# Fitting a Helical Minibinder to a Phosphopantetheine-Binding Domain

A binder for this site must cover exposed aromatic and aliphatic side chains while accommodating the charged groups around them. The target was the phosphopantetheine-binding domain-containing protein of a Streptomyces polyketide synthase, and the binder was a three-helix protein of 64 residues. All structures and binding changes were computed, not measured in the laboratory.

Target sequence: MTVDQAVLDWLNTDPDWDLPETTTDGPLAADVTAPSAATLASASQAEREEIMFEYARAEVARSVGLSPAALDTERTLVSVGVGSMLGCELQYRLRDALGVAPELKEILMAKDTHALAGMLLAQLGYGG

Starting binder: SSQLELLEEIRSSLSEEEAEEFLRDLRRMVRRYAGDDEEAIAKMFRDLKELFYQYLDYLREQRR

Backbone model:
């Protein structure tokens, strides 16, 4: 698979370092490890809900530069700071890690972190 | 190419300011997750077209 040379040139155009640093994103905070398929398959449904909630909390917190403990998990993702582009990144990471992800709109409109975790479990076949 | 077409479509589908912001963030995202690996860049661009349309749909429904 080849990449268009114009796209490669675009990737090198207007580097981020020419702009004021507006990010503290450095390397993504903490390695956030998605639950494995084996772990989820062997868990009870209550354990799946807890495991996925903790993963979702860590991913949302990472998106907005917070520790998981600092994240208000009872607010919508938009209200805690997951804007549309951070939502795009989050969707990409979820799909890469789990093989599934909700659509962007569903992520941004999720009522709370538990709702996001529930959507992930449902897509993996553990919906209730 | 479909990759270049996506970039052009982004610029034509958004205001100049929105496109600059989205493209800047998209470039950072591609660099972060694909780096210099052309195969990974190409793979990522296949996913980004669908993602861009979801972004447009969200903007149309939620923001003014």
């Amino acid at each position: 698979m080849t990449v268009d040379q114009a796209v490669l040139d675009w990737l090198n155009t207007d580097p981020d370092w020419d702009l004021p640093e507006t990010t503290t994103d450095g390397p993504l905070a903490a390695d956030v490890t998605a639950p494995s398929a084996a772990t989820l398959a062997s868990a009870s449904q209550a354990e799946r809900e807890e495991i996925m909630f903790e993963y979702a909390r860590a991913e949302v917190a990472r998106s907005v530069g917070l520790s998981p403990a600092a994240l208000d998990t009872e607010r919508t993702l938009v209200s805690v700071g997951v804007g549309s582009m951070l939502g795009c990144e989050l969707q990409y990471r979820l799909r890469d890690a789990l093989g599934v992800a909700p659509e962007l709109k569903e992520i941004l409109m999720a009522k709370d972190t538990h709702a996001l975790a529930g959507m992930l479990l449902a897509q993996l076949g553990y919906g209730g | 190419s479909s990759q270049l077409e996506l970039l052009e479509e982004i610029r034509s589908s958004l205001s100049e300011e929105e496109a600059e912001e989205f493209l800047r963030d998209l470039r950072r995202m591609v660099r972060r997750y694909a780096g210099d690996d052309e195969e990974a860049i190409a793979k990522m661009f296949r996913d980004l077209k669908e993602l861009f349309y979801q972004y447009l749909d969200y903007l149309r429904e939620q923001r003014r």

Each step mutated the template, meaning the best design so far, and was judged against it.

## Step 1: Met29 to Leu

Binder Met29, in helix 2, lay against target Met85, Glu89 and Tyr92. With Leu, predicted binding was weaker, and the template stood. The complex could not be modelled reliably, so any explanation is tentative, but a branched side chain may fit here less well than flexible methionine.

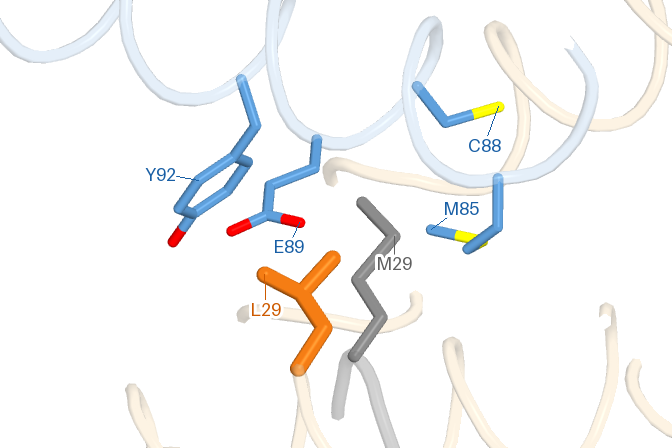
Met29 to Leu near target Met85, Glu89 and Tyr92, with the old side chain gray, the new one orange and target residues blue. These views use one predicted model apiece and draw its polar contacts as dashes; the text follows the consensus of the predictions, so the two can differ.

## Step 2: Asp47 to Ala

Binder Asp47, in helix 3, only grazed target Tyr92. Alanine brought a predicted gain and entered the template. Ala47 settled against the ring, and binder Leu51 reached target Gln91. A methyl group probably suits this aromatic surface better than a carboxylate, which is costly to strip of water.

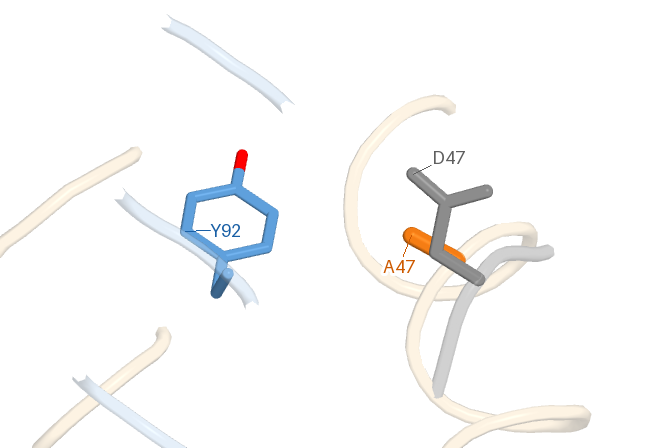
Asp47 to Ala beside target Tyr92.

## Step 3: Gln3 to Asp and Leu26 to Phe

In helix 1, binder Gln3 hydrogen-bonded to the backbone of target Thr2 and touched Val7; in helix 2, Leu26 met target Trp10. The pair caused a large predicted loss and was discarded. No trustworthy arrangement emerged. Added charge near target Asp4 or crowding at Trp10 could be responsible.

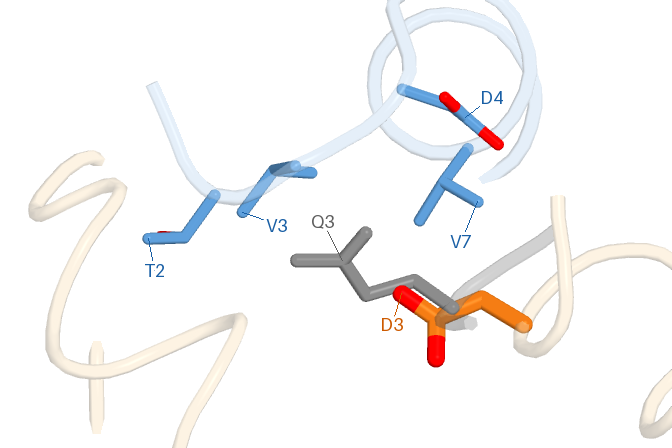
Gln3 to Asp among target Thr2, Val3, Asp4 and Val7.

## Step 4: Leu26 to Ile and Leu51 to Ile

Binder Leu26 contacted target Trp10, while Leu51, in helix 3, contacted Cys88 and Gln91. The modelled interface improved, and both mutations were kept. Ile26 stayed on Trp10, Ile51 traded Gln91 for Tyr92, and binder Glu50 formed a salt bridge with target Arg95. Changing the branching may have refined the hydrophobic fit, though neither mutation was tested alone.

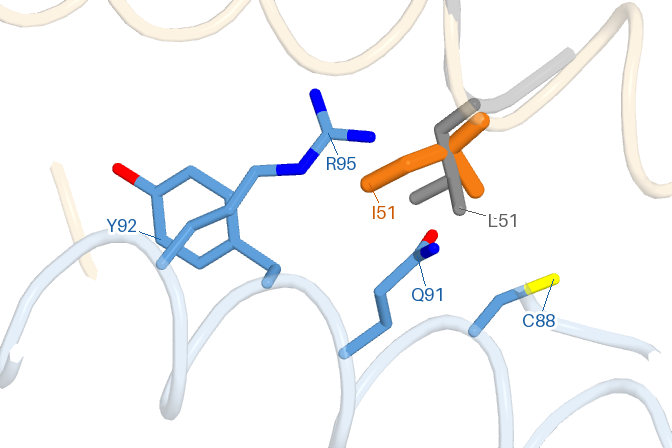
Leu51 to Ile with target Cys88, Gln91, Tyr92 and Arg95.

## Step 5: Glu39 to Asn

Binder Glu39, in helix 3, had no lasting partner on the target. Predicted binding was essentially unchanged, as was the template. Asn39 merely brushed target Met1, suggesting a peripheral position.

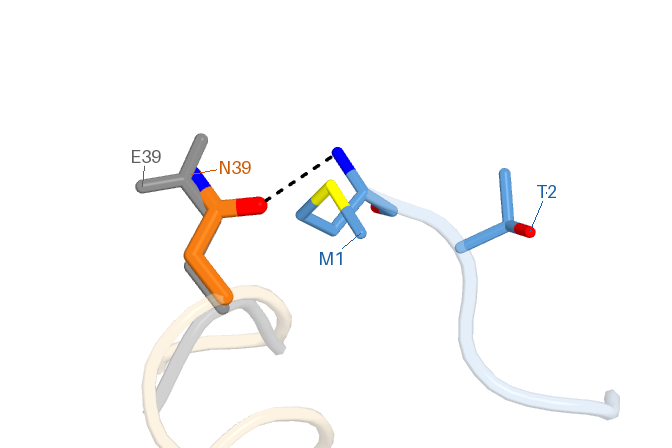
Glu39 to Asn near target Met1 and Thr2.

## Step 6: Glu16 to Pro and Met29 to Leu

Both binder positions lay in helix 2, Glu16 clear of the target and Met29 against its Glu89 and Tyr92. The modelled interface deteriorated sharply, and neither mutation was retained. Pro16 made no stable contact, Leu29 lost Tyr92, and binder Arg28 lost its salt bridge to target Glu89. Leucine was the likelier cause, given step 1, although proline may have contributed.

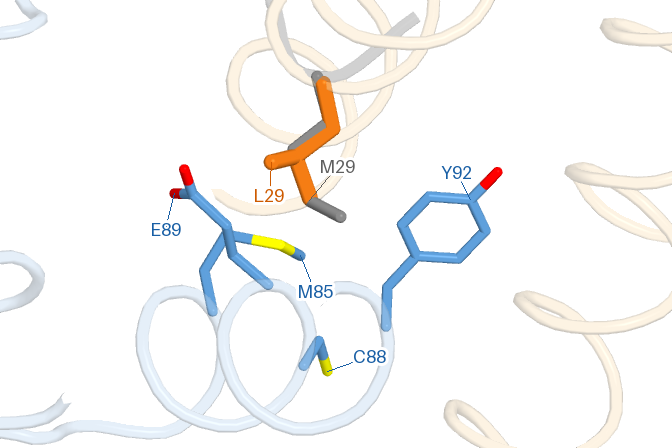
Met29 to Leu beside target Met85, Cys88, Glu89 and Tyr92.

## Step 7: Met29 to Leu and Tyr55 to Leu

Binder Met29 touched target Glu89 and Tyr92, and Tyr55, in helix 3, covered Ser84, Cys88 and Leu104. A predicted loss left the template in place. Both leucines kept those partners, and Leu55 added Met85. However, binder Asp25 came close to target Glu89, which lost its salt bridge with binder Arg32, so charge repulsion may have played a part.

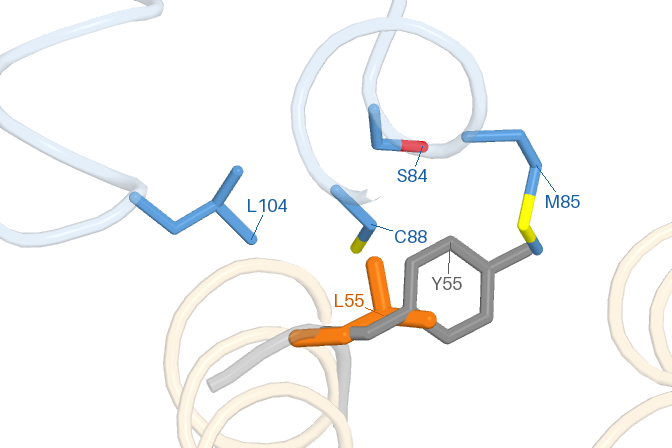
Tyr55 to Leu among target Ser84, Met85, Cys88 and Leu104.

## Step 8: Arg27 to Tyr

Binder Arg27, in helix 2, rested on target Trp10. Tyrosine gave weaker predicted binding and was dropped. Yet it kept Trp10, reached Leu11 and Trp17, and hydrogen-bonded to the backbone of Leu11 and Thr13. These contacts do not explain the loss; a positive charge may be preferable near the target's acidic loop.

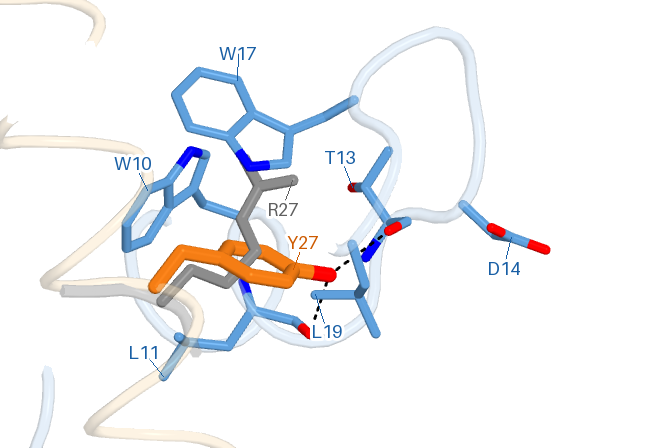
Arg27 to Tyr near target Trp10, Leu11, Thr13 and Trp17.

## Step 9: Gln3 to Met

Binder Gln3 touched target Val3 and Val7 and hydrogen-bonded to the Thr2 backbone. The predicted loss was large, so glutamine stayed. Met3 preserved the valine contacts but not the hydrogen bond, suggesting that the amide helped position helix 1.

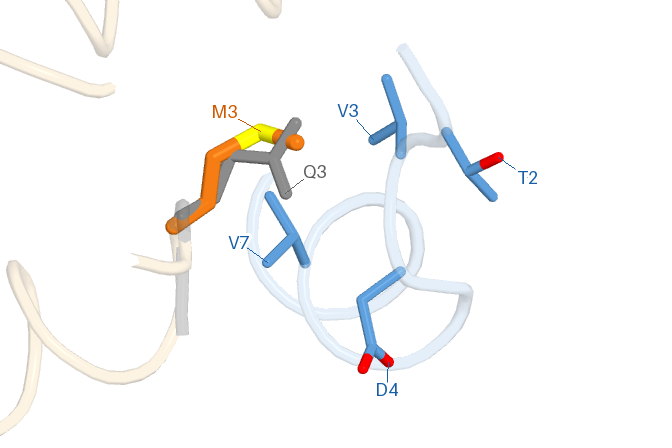
Gln3 to Met beside target Thr2, Val3 and Val7.

## Step 10: Arg31 to Val

Binder Arg31, in helix 2, hydrogen-bonded to the backbone of target Leu11 and touched Pro15. The modelled interface held about level, and the template was unaltered. Val31 did not engage the target, so these edge contacts apparently contributed little.

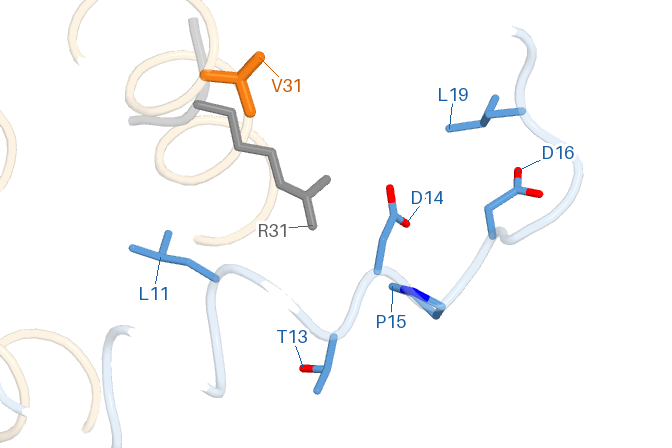
Arg31 to Val near target Leu11, Thr13 and Pro15.

## Step 11: Glu39 to Leu

Binder Glu39 still lacked a persistent target contact. Leucine made no appreciable predicted difference and was not adopted. Like asparagine, it only skimmed target Met1, probably burying too little surface to matter.

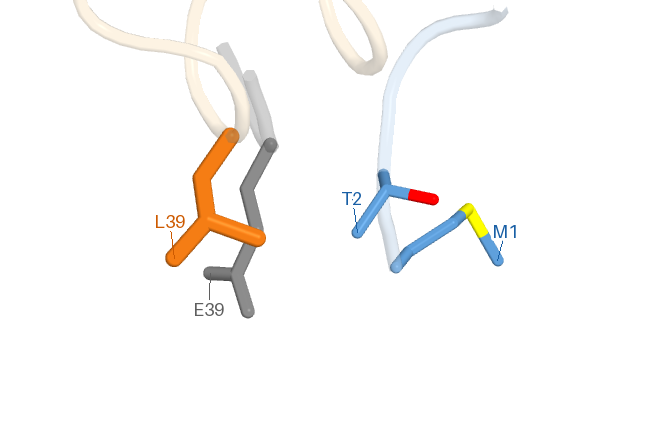
Glu39 to Leu near target Met1 and Thr2.

## Step 12: Ile10 to Val and Met29 to Leu

Binder Ile10, in helix 1, lay outside the interface, whereas Met29 spanned target Glu89 and Tyr92. Predicted binding was much weaker, and the template remained. Val10 stayed clear of the target, and Leu29 again lost Tyr92. Poor fit at position 29 was plausible, though valine could also have loosened the binder's fold.

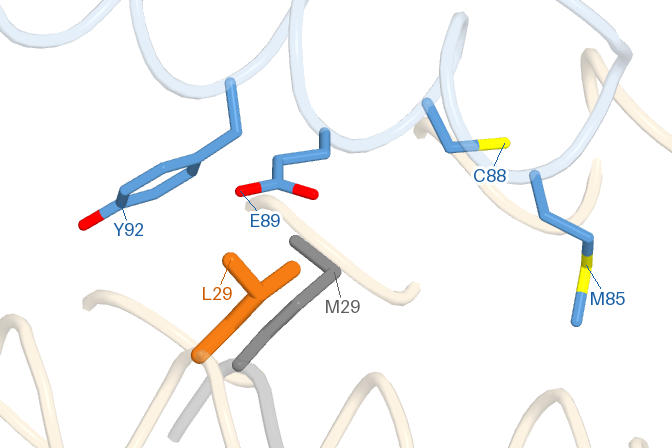
Met29 to Leu with target Met85, Cys88, Glu89 and Tyr92.

## Step 13: Met29 to Leu and Ala42 to Val

Binder Met29 met target Glu89 and Tyr92, while Ala42, in helix 3, lightly contacted Thr2 and Val3. A large predicted loss ruled out the pair. Val42 lay against Met1 and Thr2, but Leu29 held only Glu89. Losses with Leu29 in such varied company suggested that methionine's unbranched shape mattered.

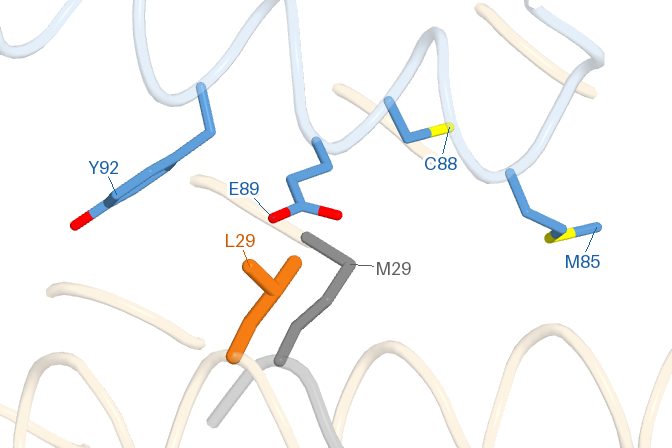
Met29 to Leu near target Met85, Cys88, Glu89 and Tyr92.

## Step 14: Asp25 to Val and Tyr55 to Leu

Binder Asp25, in helix 2, contacted target Met85, and Tyr55 contacted Ser84, Cys88 and Leu104. The modelled interface improved greatly, and both mutations joined the template. Val25 only grazed Met85, while Leu55 exchanged Ser84 for Met85 and binder Phe22 reached Cys88.

Removing an acid near target Glu89 and making the patch more nonpolar could both have helped. Their shares remained unresolved, but Leu55 was evidently acceptable in this setting, pointing toward Leu29 as the problem in step 7.

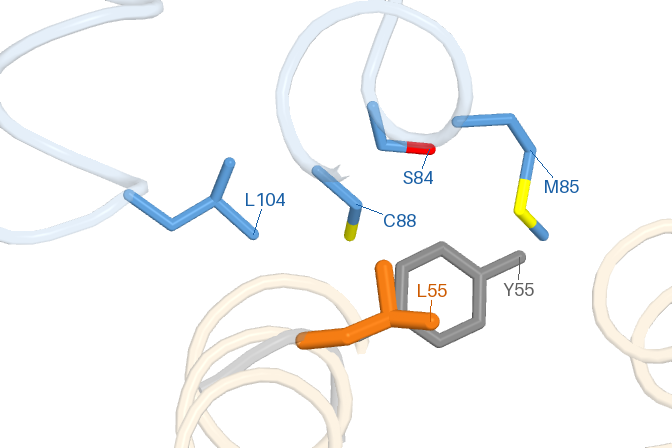
Tyr55 to Leu beside target Ser84, Met85, Cys88 and Leu104.

## Step 15: Met44 to Ala

Binder Met44, in helix 3, leaned on target Tyr92. Predicted binding became stronger, and alanine was carried forward. Ala44 kept the ring contact, and binder Val25 reached target Glu89. The smaller residue may have let the helices seat better, even though binder Arg32 lost its salt bridges to target Asp25 and Glu89 and approached the like-charged Arg62.

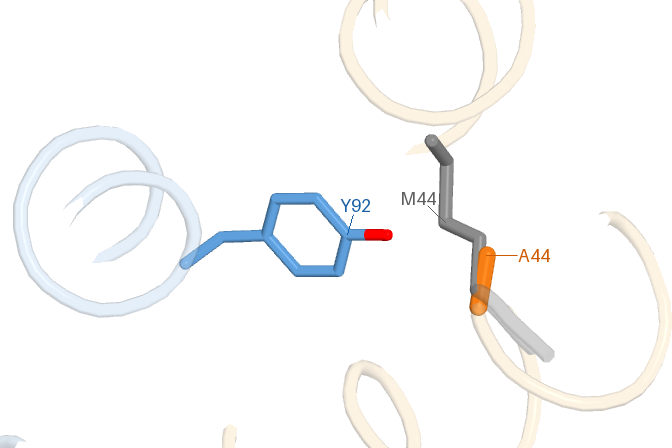
Met44 to Ala against target Tyr92.

## Step 16: Arg27 to Lys

Binder Arg27 now touched target Trp10 and Pro15 and hydrogen-bonded to the backbone of Trp10 and Thr13. The prediction scarcely moved, so arginine remained. Lys27 kept contact with Trp10, hydrogen-bonded to Thr13 and formed a salt bridge with Asp14. Together with step 8, this suggested a preference for a long, basic side chain.

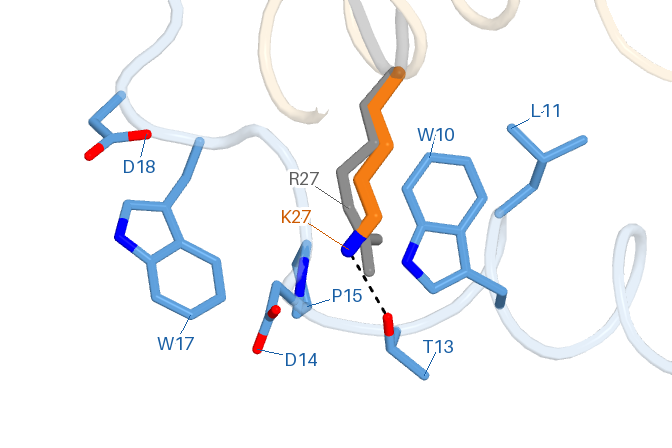
Arg27 to Lys among target Trp10, Thr13, Asp14 and Pro15.

## Step 17: Arg11 to Leu

Binder Arg11, in helix 1, had only marginal contact with target Trp10. The modelled interface deteriorated markedly, and the mutation was rejected. Leu11 found no partner, binder Leu7 lost Trp10, and binder Phe22 lost Cys88. So faint an original contact hardly explained the result; arginine may have acted indirectly, through helix placement or overall charge.

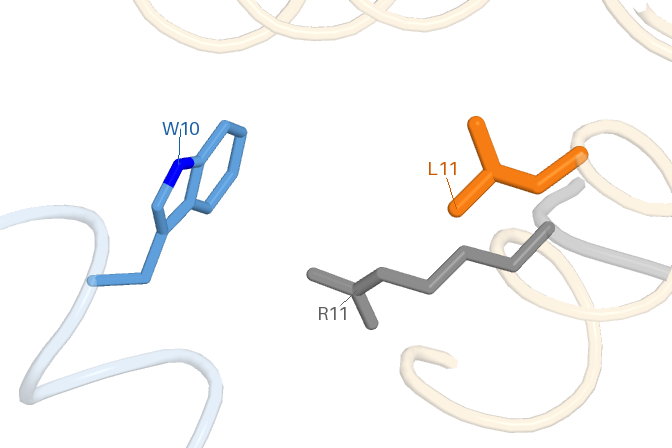
Arg11 to Leu near target Trp10.

## Step 18: Ile41 to Met

Binder Ile41, in helix 3, bridged target Val3 and Leu11. Methionine produced a large predicted loss and was set aside. It retained only Leu11, while binder Phe22 lost target Met85 and Cys88. Compact, branched isoleucine probably helped hold the whole binder in position.

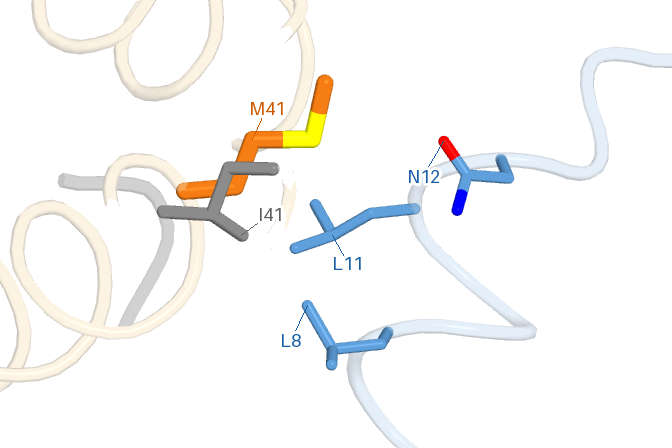
Ile41 to Met near target Leu8, Leu11 and Asn12, with the old binder superimposed on the new pose.

## What the target favors

The best design was the template from step 15, carrying Val25, Ile26, Ala44, Ala47, Ile51 and Leu55. Its interface was modelled with confidence, and predicted binding was far stronger than at the start.

Final binder: SSQLELLEEIRSSLSEEEAEEFLRVIRRMVRRYAGDDEEAIAKAFRALKEIFYQLLDYLREQRR

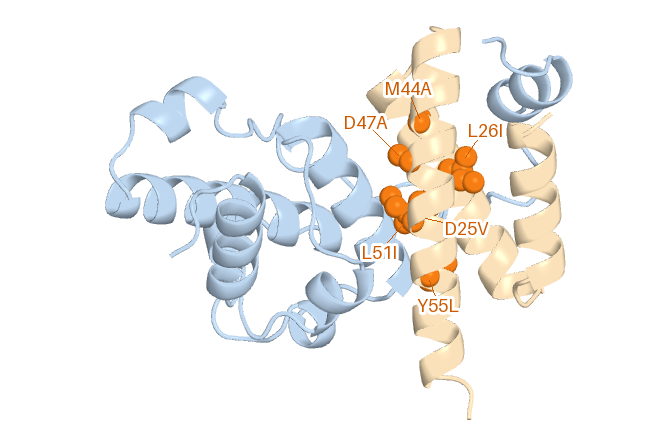
The final complex, with the target pale blue, the binder pale orange and side chains differing from the start as orange spheres.

The predictions favor nonpolar coverage of two target patches. On the first, binder Leu7, Leu23 and Ile26 cover Trp10, while Ile41 spans Val3 and Leu11. On the second, Tyr92 is best met by flexible Met29 and small alanines at 44 and 47, with Phe22, Ile51 and Leu55 around target Cys88. Val25, Ile26, Ile51 and Leu55 are supported only as members of paired mutations.

At the rim, the models favor a hydrogen-bonding Gln3, Arg or Lys at 27, and Arg11. Binder Glu50 and Glu61 pair with target Arg95 and Lys105, though neither was varied. Binder positions 31 and 39 appear tolerant.

The predictions argue against Leu29, Met3, Leu11, Tyr27 and Met41 in the binder, and against an acid at 47 or, less certainly, at 25. Here, suitable shape and charge appear to matter more than simply adding hydrophobic contact.